The target was the PH domain of human Dok-7.

Target sequence: AALVEGQVKLRDGKKWKSRWLVLRKPSPVADCLLMLVYKDKSERIKGLRERSSLTLEDICGLEPGLPYEGLVHTLAIVCLSQAIMLGFDSHEAMCAWDARIRYALG

Starting antibody Fv, numbered sequentially along each chain: VH: QVQLVQSGAEVKKPGASVKVSCKAFGYGPTFGVIHWVRQAPGQGLEWVGWINLRNGETNYAQKFQGRVTMTRDTSISTAYMELSRLRSDDTAVYYCARLSLENPRSLIWGQGTMVTVSS VL: DIQMTQSPSSVSASVGDRVTIACRASESISDYLNWYQQRPGKAPQLLIYAATNLQSGVPSRFSGSGSGTDFTLTINSLQPEDFATYYCQQSRGKRFTFGGGTKLEIK

In silico complex, binder last:
């Protein structure tokens, strides 16, 4: 089951791309996250294969609210060797994702 | 805006210990890990280990196991590296480094701390 | 630990020359390979991240290639400011490692 999902801006190199993102734990005790990326909600609901997936291992930081590349409602998921930058349309959406992820990671 | 500021140069005698500090600015106080890397004069870069600022977890290079201790103080966003039983070949510049959000597969570096071990 | 083998250890070249520097990982690191430039007395500066991507502000004469285990940094038409030491660094594993460095000297 998804920990959180929705349409967000995902940083891909030097561009923000709108994507339907699904974050979930592989198991209740996992300390990593599986990130599934779809173009939009329609692809997710129709059961189409995700466009990409990434396992976020060794998560060592979670930073909401950093102004970054033209967006202010951002969330950085920081791993040892990479970070994922997410952008949100509202402060409320950003905070909801931050809280859900933070709780799940303990 | 984002930067790492290290403590000043140290001169120590063989057998002593040194503790180098690294204060992180710009991100939150428990953001990610701080790496420590050293460089002896005229030599290459040598990874020493990392400490997770949030939970204190550490990972040390095998060469330094038993001689290095990394700690942190989250209230002031500062990491510390202590190296004990110093010998002359520990003379080096010690750098701290952390993941860059601008280029999240790379590091940003502190200015370095020269530690000189001489009799 | 992932061993990074960098060659050559030094190279002597002239302004305008093309230089290539090789870096080999002891196991696949995908594209988790960075290149740094270090001038004497300064901290390393990022040149290339994720094997092939130029850092902002880095001149286009620098390029990176490779994936898996074998990587190359190329400098086209050397300039006086390019004489420095270059390091590769892997970030695939929990323990980062660096290549031994390549000192680029003026001929």
């Amino acid at each position: 089951a998804a920990l959180v999902e929705g349409q967000v801006k995902l940083r891909d190199g030097k561009k923000w791309k709108s994507r339907w993102l699904v974050l979930r734990k592989p198991s209740p005790v996992a300390d990593c996250l599986l990130m599934l990326v779809y173009k939009d909600k329609s692809e997710r609901i129709k059961g189409l294969r995700e466009r990409s997936s990434l396992t976020l291992e060794d998560i060592c930081g979670l930073e909401p609210g950093l102004p970054y590349e033209g967006l202010v409602h951002t969330l950085a998921i920081v791993c040892l060797s990479q970070a994922i930058m997410l952008g949100f349309d509202s402060h409320e959406a950003m905070c909801a994702w931050d809280a859900r992820i933070r709780y799940a990671l303990g | 805006q984002v930067q790492l500021v290290q403590s000043g140069a140290e001169v120590k005698k063989p057998g002593a210990s040194v503790k180098v500090s690294c204060k992180a600015f710009g991100y939150g106080p428990t953001f990610g890990v701080i790496h420590w890397v050293r460089q002896a004069p005229g030599q290459g870069l040598e990874w020493v280990g990392w400490i997770n600022l949030r939970n204190g977890e550490t990972n040390y290079a095998q060469k330094f196991q038993g001689r290095v201790t990394m700690t942190r103080d989250t209230s002031i966003s500062t990491a510390y590296m202590e190296l004990s039983r110093l010998r002359s070949d520990d003379t080096a510049v010690y750098y701290c480094a952390r993941l860059s959000l601008e280029n999240p597969r790379s590091l940003i570096w502190g200015q370095g701390t020269m530690v000189t071990v001489s009799s | 630990d992932i061993q990074m083998t960098q060659s050559p250890s030094s190279v002597s070249a002239s302004v305008g020359d093309r230089v290539t520097i090789a870096c080999r990982a002891s196991e696949s690191i995908s594209d988790y390979l960075n290149w740094y430039q270090q001038r004497p007395g300064k901290a390393p500066q990022l040149l290339i991240y994720a094997a092939t991507n130029l850092q902002s502000g880095v001149p286009s004469r620098f390029s990176g290639s490779g994936s898996g285990t074998d990587f190359t940094l190329t400098i086209n038409s050397l300039q006086p400011e390019d004489f420095a030491t270059y390091y590769c660094q892997q970030s695939r594993g929990k323990r980062f490692t660096f290549g031994g460095g390549t000192k680029l000297e003026i001929k």

Every structure and binding outcome here was computed, and none was measured experimentally.

## Round 1: VH L101I, VL S91T

The predicted effect of VH L101I with VL S91T was that binding became neither stronger nor weaker. Isoleucine kept the backbone hydrogen bond to target Y68 and the contact with M85, while leaning on Y68 instead of A76. Threonine preserved the backbone bond to target S81. Both changes were conservative, and the starting design remained the template.

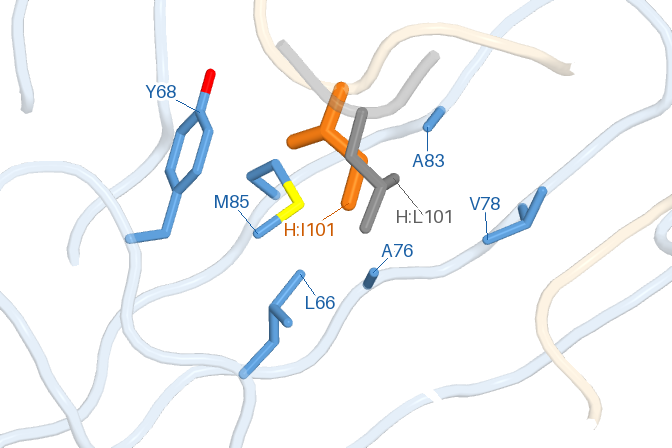
VH L101I near target Y68, A76 and M85, with the old side chain gray, the new one orange and target residues blue. The close-ups each come from a single predicted structure, whose polar contacts are dashed; the text follows the consensus of the predictions, so the two can differ.

## Round 2: VH V33L, VH P104A

With VH V33L and P104A, predicted binding deteriorated relative to the template. Leucine met target C60 and L80 as valine had, and alanine stayed against target A83, adding a main-chain hydrogen bond. VL Y32 also gained a bond to target Q82. These contacts did not explain the decline, and neither change was kept.

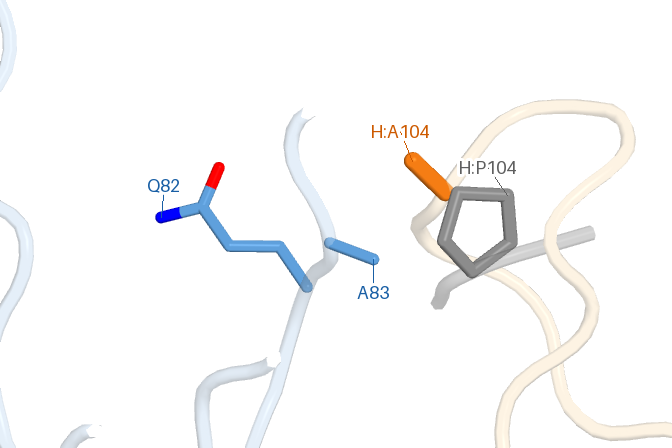
VH P104A beside target Q82 and A83.

## Round 3: VH G28R

VH G28R was worth a look because it impaired modelled binding. Glycine had hydrogen-bonded to target E63 through its backbone, and arginine replaced that with a salt bridge. The charges matched, but CDR-H1 may have needed the close approach or backbone freedom that glycine allows. Glycine stayed.

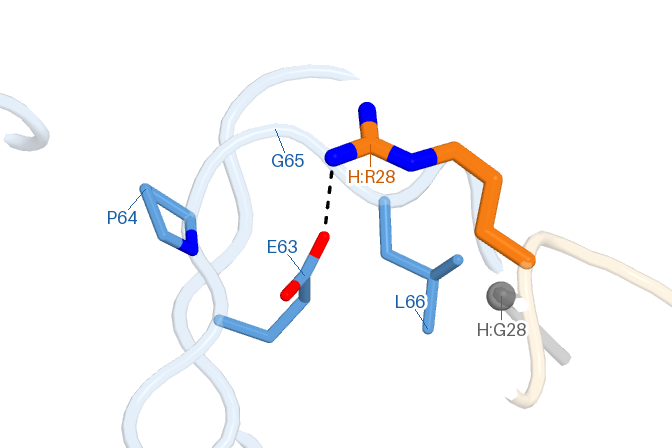
VH G28R near target E63 and P64, with the old binder laid onto the new pose.

## Round 4: VH E102H, VH P104R

Versus the template, the variant with VH E102H and P104R was predicted to be about as good a binder. Histidine only grazed target Y68, as glutamate had. Arginine kept the contact with target A83 and added a main-chain bond, which needs no positive charge. VH L99 shifted from target S81 toward A83, and VL F96 left S81. Gains and losses may have cancelled, and the template stood.

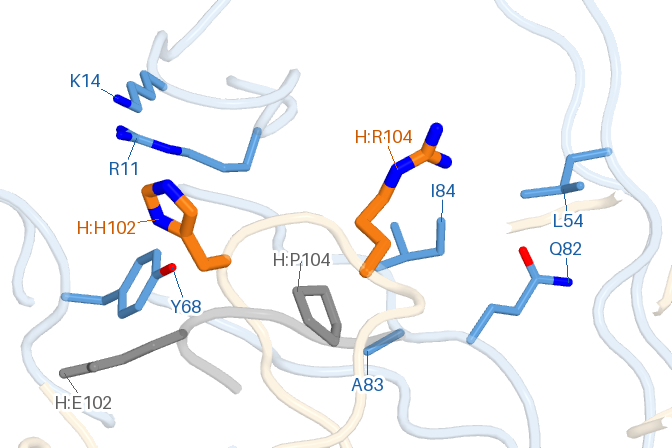
VH E102H and P104R among target Y68, Q82, A83 and I84.

## Round 5: VL Y32T

The expected effect of VL Y32T was stronger binding. Tyrosine had only brushed target S81 and Q82, and threonine made no lasting contact. However, VH R105 gained a hydrogen bond to target Q82, while VL F96 eased off target S81. Removing the bulky ring plausibly made room for the arginine. This variant became the template.

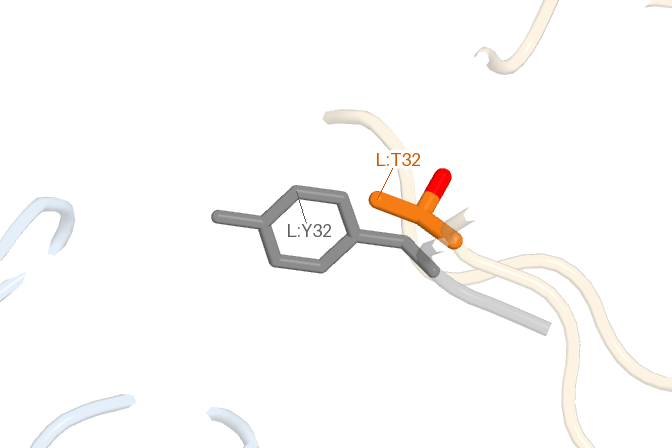
VL Y32T, with the old binder laid onto the new pose and no target residue near enough to draw.

## Round 6: VH L99D, VL S91N

With VH L99D and VL S91N, predicted binding deteriorated sharply. Leucine had rested against target S81 and Q82, with the serine at the edge of S81. The variant could not be placed reliably on the target, so there were no new contacts to read. Burying a carboxylate could have been costly, but the asparagine may also have contributed. Both were dropped.

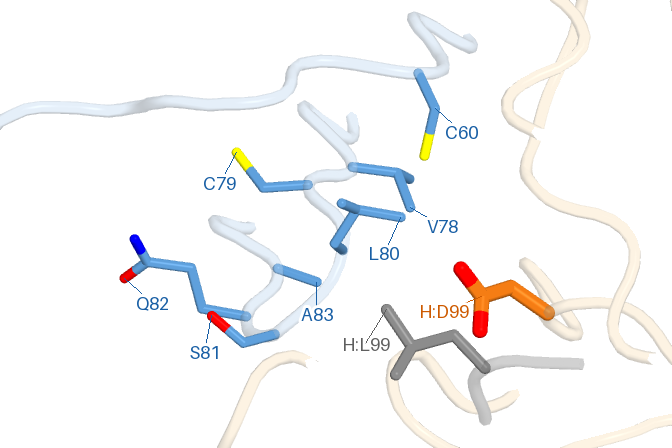
VH L99D near target L80, S81, Q82 and A83.

## Round 7: VH L101Q, VL K94N

VH L101Q with VL K94N impaired modelled binding. Glutamine kept the backbone bond to target Y68 but lost leucine's hydrophobic contacts with L66 and M85. Lysine had skimmed target D58 and L80, whereas asparagine bonded to the backbone of I59. The pose shifted, bringing VL against target E57 and D58 and breaking the bond from VH N52 to target C60. The lost nonpolar contact was a plausible cause, and the template was retained.

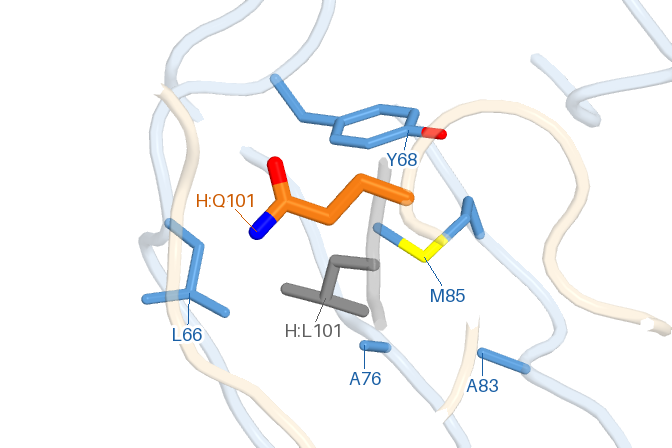
VH L101Q near target L66, Y68 and M85.

## Round 8: VL S91N, VL F96H

Versus the template, the variant with VL S91N and F96H was expected to be a much weaker binder. Asparagine turned a marginal contact with target S81 into a hydrogen bond, while histidine grazed only L80 where phenylalanine had also reached S81. Such small differences hardly explained the drop. S91N was shared with round 6, making it suspect, though it was never tested alone. Neither change was kept.

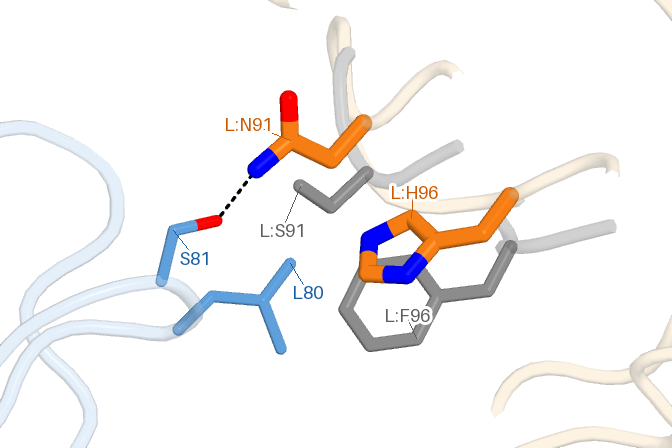
VL S91N and F96H beside target L80 and S81.

## Round 9: VH W50F, VH R105N

The predicted effect of VH W50F with R105N was much weaker binding. The smaller ring still lay against target L80, but asparagine lost both the hydrogen bond and the packing that arginine had made with target Q82, presumably for lack of reach. Despite some new contacts elsewhere, the bonds from VH N52 to target C60 and VH L101 to target Y68 also went. Either change could have mattered, and the template stood.

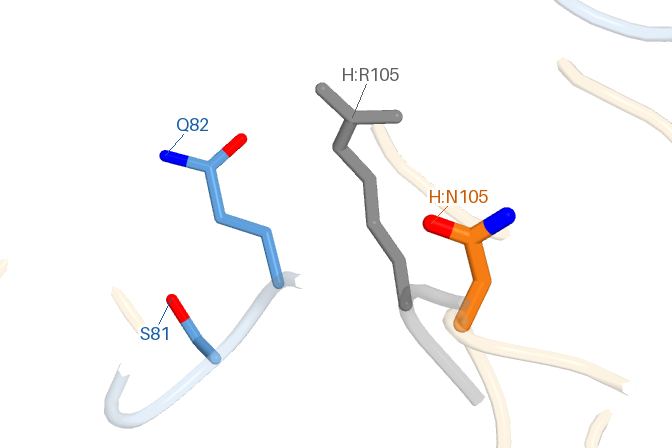
VH R105N near target S81 and Q82.

## Round 10: VH E102D, VH P104I

With VH E102D and P104I, predicted binding improved greatly over the template. Glutamate had scarcely reached target Y68. The shorter aspartate formed a salt bridge with target R11, made main-chain bonds with G13 and K14, nestled against K14 and Y68, and hydrogen-bonded to Y68. Isoleucine left proline's place at target A83 for D12, L54 and I84, adding a backbone bond to D12.

Removing proline may have let CDR-H3 settle with its acid beside basic residues and its branched side chain on a hydrophobic patch. CDR-H1 contacts also rearranged, and VH L101 lost its bond to target Y68. Both changes entered the template, and the credit belonged to the pair.

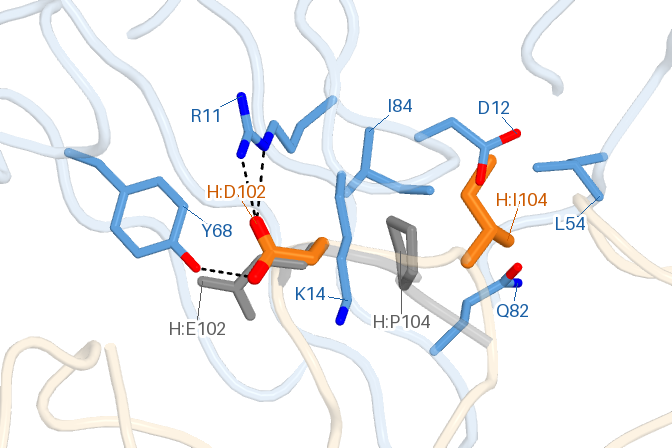
VH E102D and P104I among target R11, D12, K14, L54, Y68 and I84, with the old binder laid onto the new pose.

## Round 11: VH F31Q, VH D102Y

VH F31Q with D102Y severely impaired computed binding. Glutamine still lay along target G61 to E63, losing phenylalanine's contact with C60 but bonding to the backbone of L62. Tyrosine retained only contact with target Y68, and VH N103 and I104 lost their bonds to target G13 and D12. That suggested aspartate had been holding its neighbours in place. The template was retained.

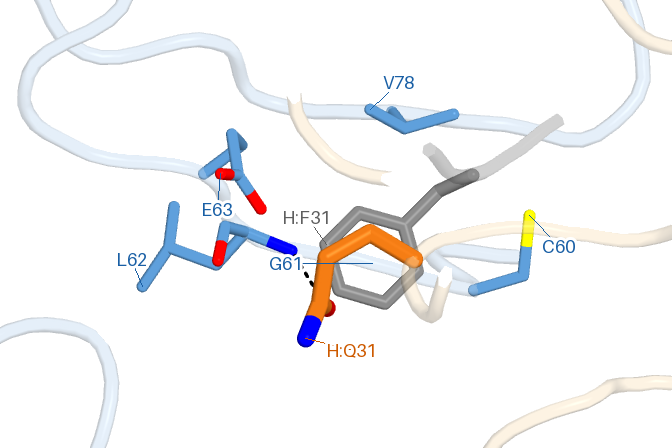
VH F31Q along target C60, G61, L62 and E63.

## Round 12: VH T30N, VH D102S

Versus the template, the variant with VH T30N and D102S was predicted to be a far weaker binder. Asparagine gave up threonine's contact and backbone bond with target E63. Serine merely brushed target Y68, with none of aspartate's links to R11, G13 or K14. Small size alone was apparently insufficient there, although the losses in CDR-H1 may have contributed. Both changes were dropped.

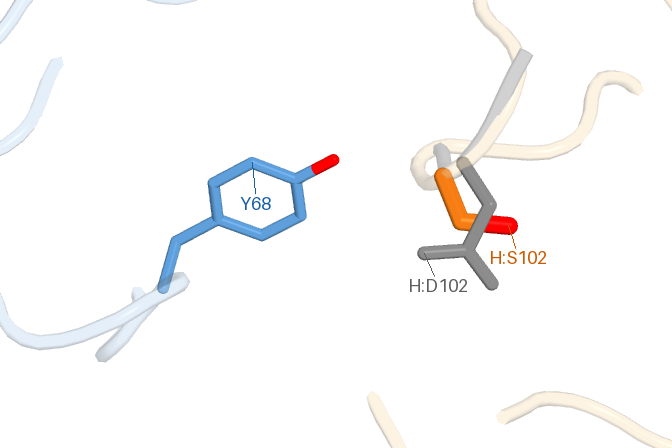
VH D102S near target Y68, with the old binder laid onto the new pose.

## Round 13: VH L99P, VH D102H

The effect of VH L99P with D102H was that predicted binding became much weaker. Leucine had covered target S81 to A83, whereas proline only skimmed V78 to L80. Histidine kept a hydrogen bond to target Y68 but lost the salt bridge and main-chain bonds. It had been tolerated in round 4, perhaps because there was then no such network to lose. The template stood.

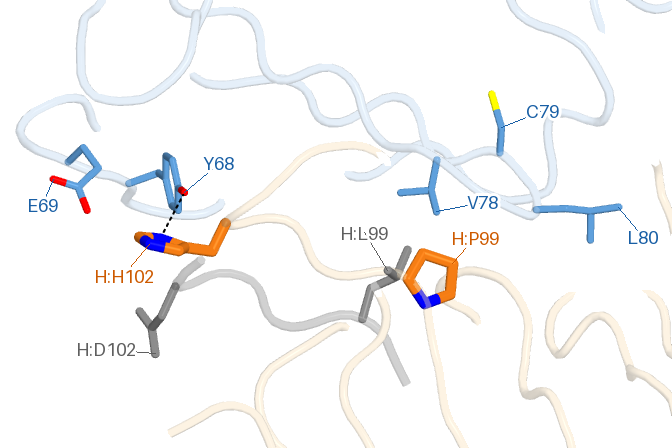
VH L99P and D102H near target Y68, V78, C79 and L80, with the old binder laid onto the new pose.

## Round 14: VH L99P, VH N103D

With VH L99P and N103D, predicted binding improved. This time proline kept leucine's contacts with target S81 to A83, pointing to histidine as the likelier problem in round 13. The new aspartate retained asparagine's bond to the backbone of target G13, despite lying near the like charge of D12.

VH H35 and N52 gained bonds to the backbones of target L80 and C60, respectively, while some CDR-H1 contacts were lost. The benefit may have come from this reseating, and both changes joined the template.

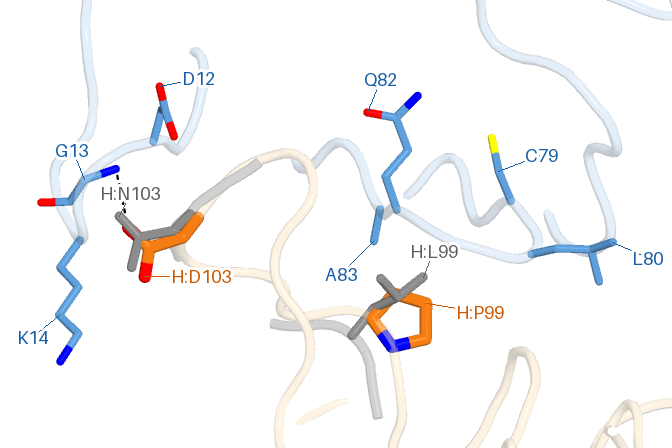
VH L99P and N103D near target D12, G13, Q82 and A83.

## Round 15: VH D103T

VH D103T was worth a look because it left modelled binding about where it was. Threonine removed the charge beside target D12 but gave up the bond to G13, and VH L101 lost contact with target M85. Relief of repulsion may have balanced those losses, and the template kept its aspartate.

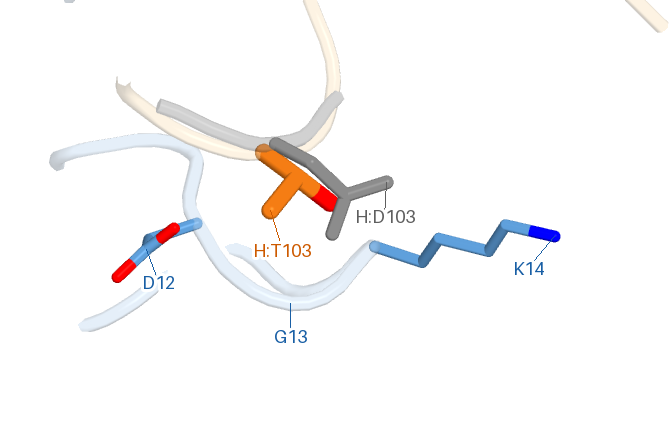
VH D103T beside target D12, G13 and K14.

## The final design

The best design was that of round 14, predicted to bind far better than the start. It carried VL Y32T with VH L99P, E102D, N103D and P104I.

Final sequence: VH: QVQLVQSGAEVKKPGASVKVSCKAFGYGPTFGVIHWVRQAPGQGLEWVGWINLRNGETNYAQKFQGRVTMTRDTSISTAYMELSRLRSDDTAVYYCARPSLDDIRSLIWGQGTMVTVSS VL: DIQMTQSPSSVSASVGDRVTIACRASESISDTLNWYQQRPGKAPQLLIYAATNLQSGVPSRFSGSGSGTDFTLTINSLQPEDFATYYCQQSRGKRFTFGGGTKLEIK

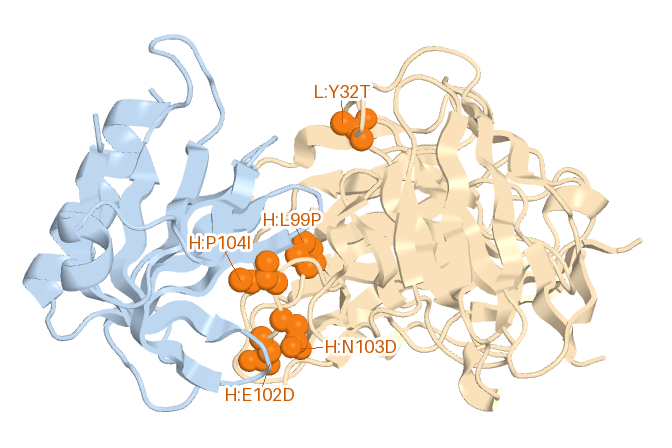
The final complex, with the target pale blue, the binder pale orange and side chains that differ from the start as orange spheres.

## What the target wanted

The predictions favored an interface centred on CDR-H3, above all aspartate at VH 102 facing target R11, G13, K14 and Y68, paired with isoleucine at VH 104 against target L10, L54 and I84. Around these, they favored an aliphatic residue at VH 101 near target M85, arginine at VH 105 reaching target Q82, and proline or leucine at VH 99. VH 103 accepted aspartate or threonine, and threonine outperformed tyrosine at VL 32.

Elsewhere, the modelled interface used the nonpolar side chains of VH F31, V33 and W50 and VL F96 to cover target C60, A76, V78 and L80. VH H35 and N52 bonded to the target backbone, and VH R54 paired with target E63.

The predictions argued against arginine at VH 28 and against replacing VH D102 with tyrosine, serine or histidine. They also cautioned against aspartate at VH 99, glutamine at VH 101, and asparagine at VH 105 or VL 91. Apart from VH 28, these warnings rested on paired changes, so their partners may have shared the blame.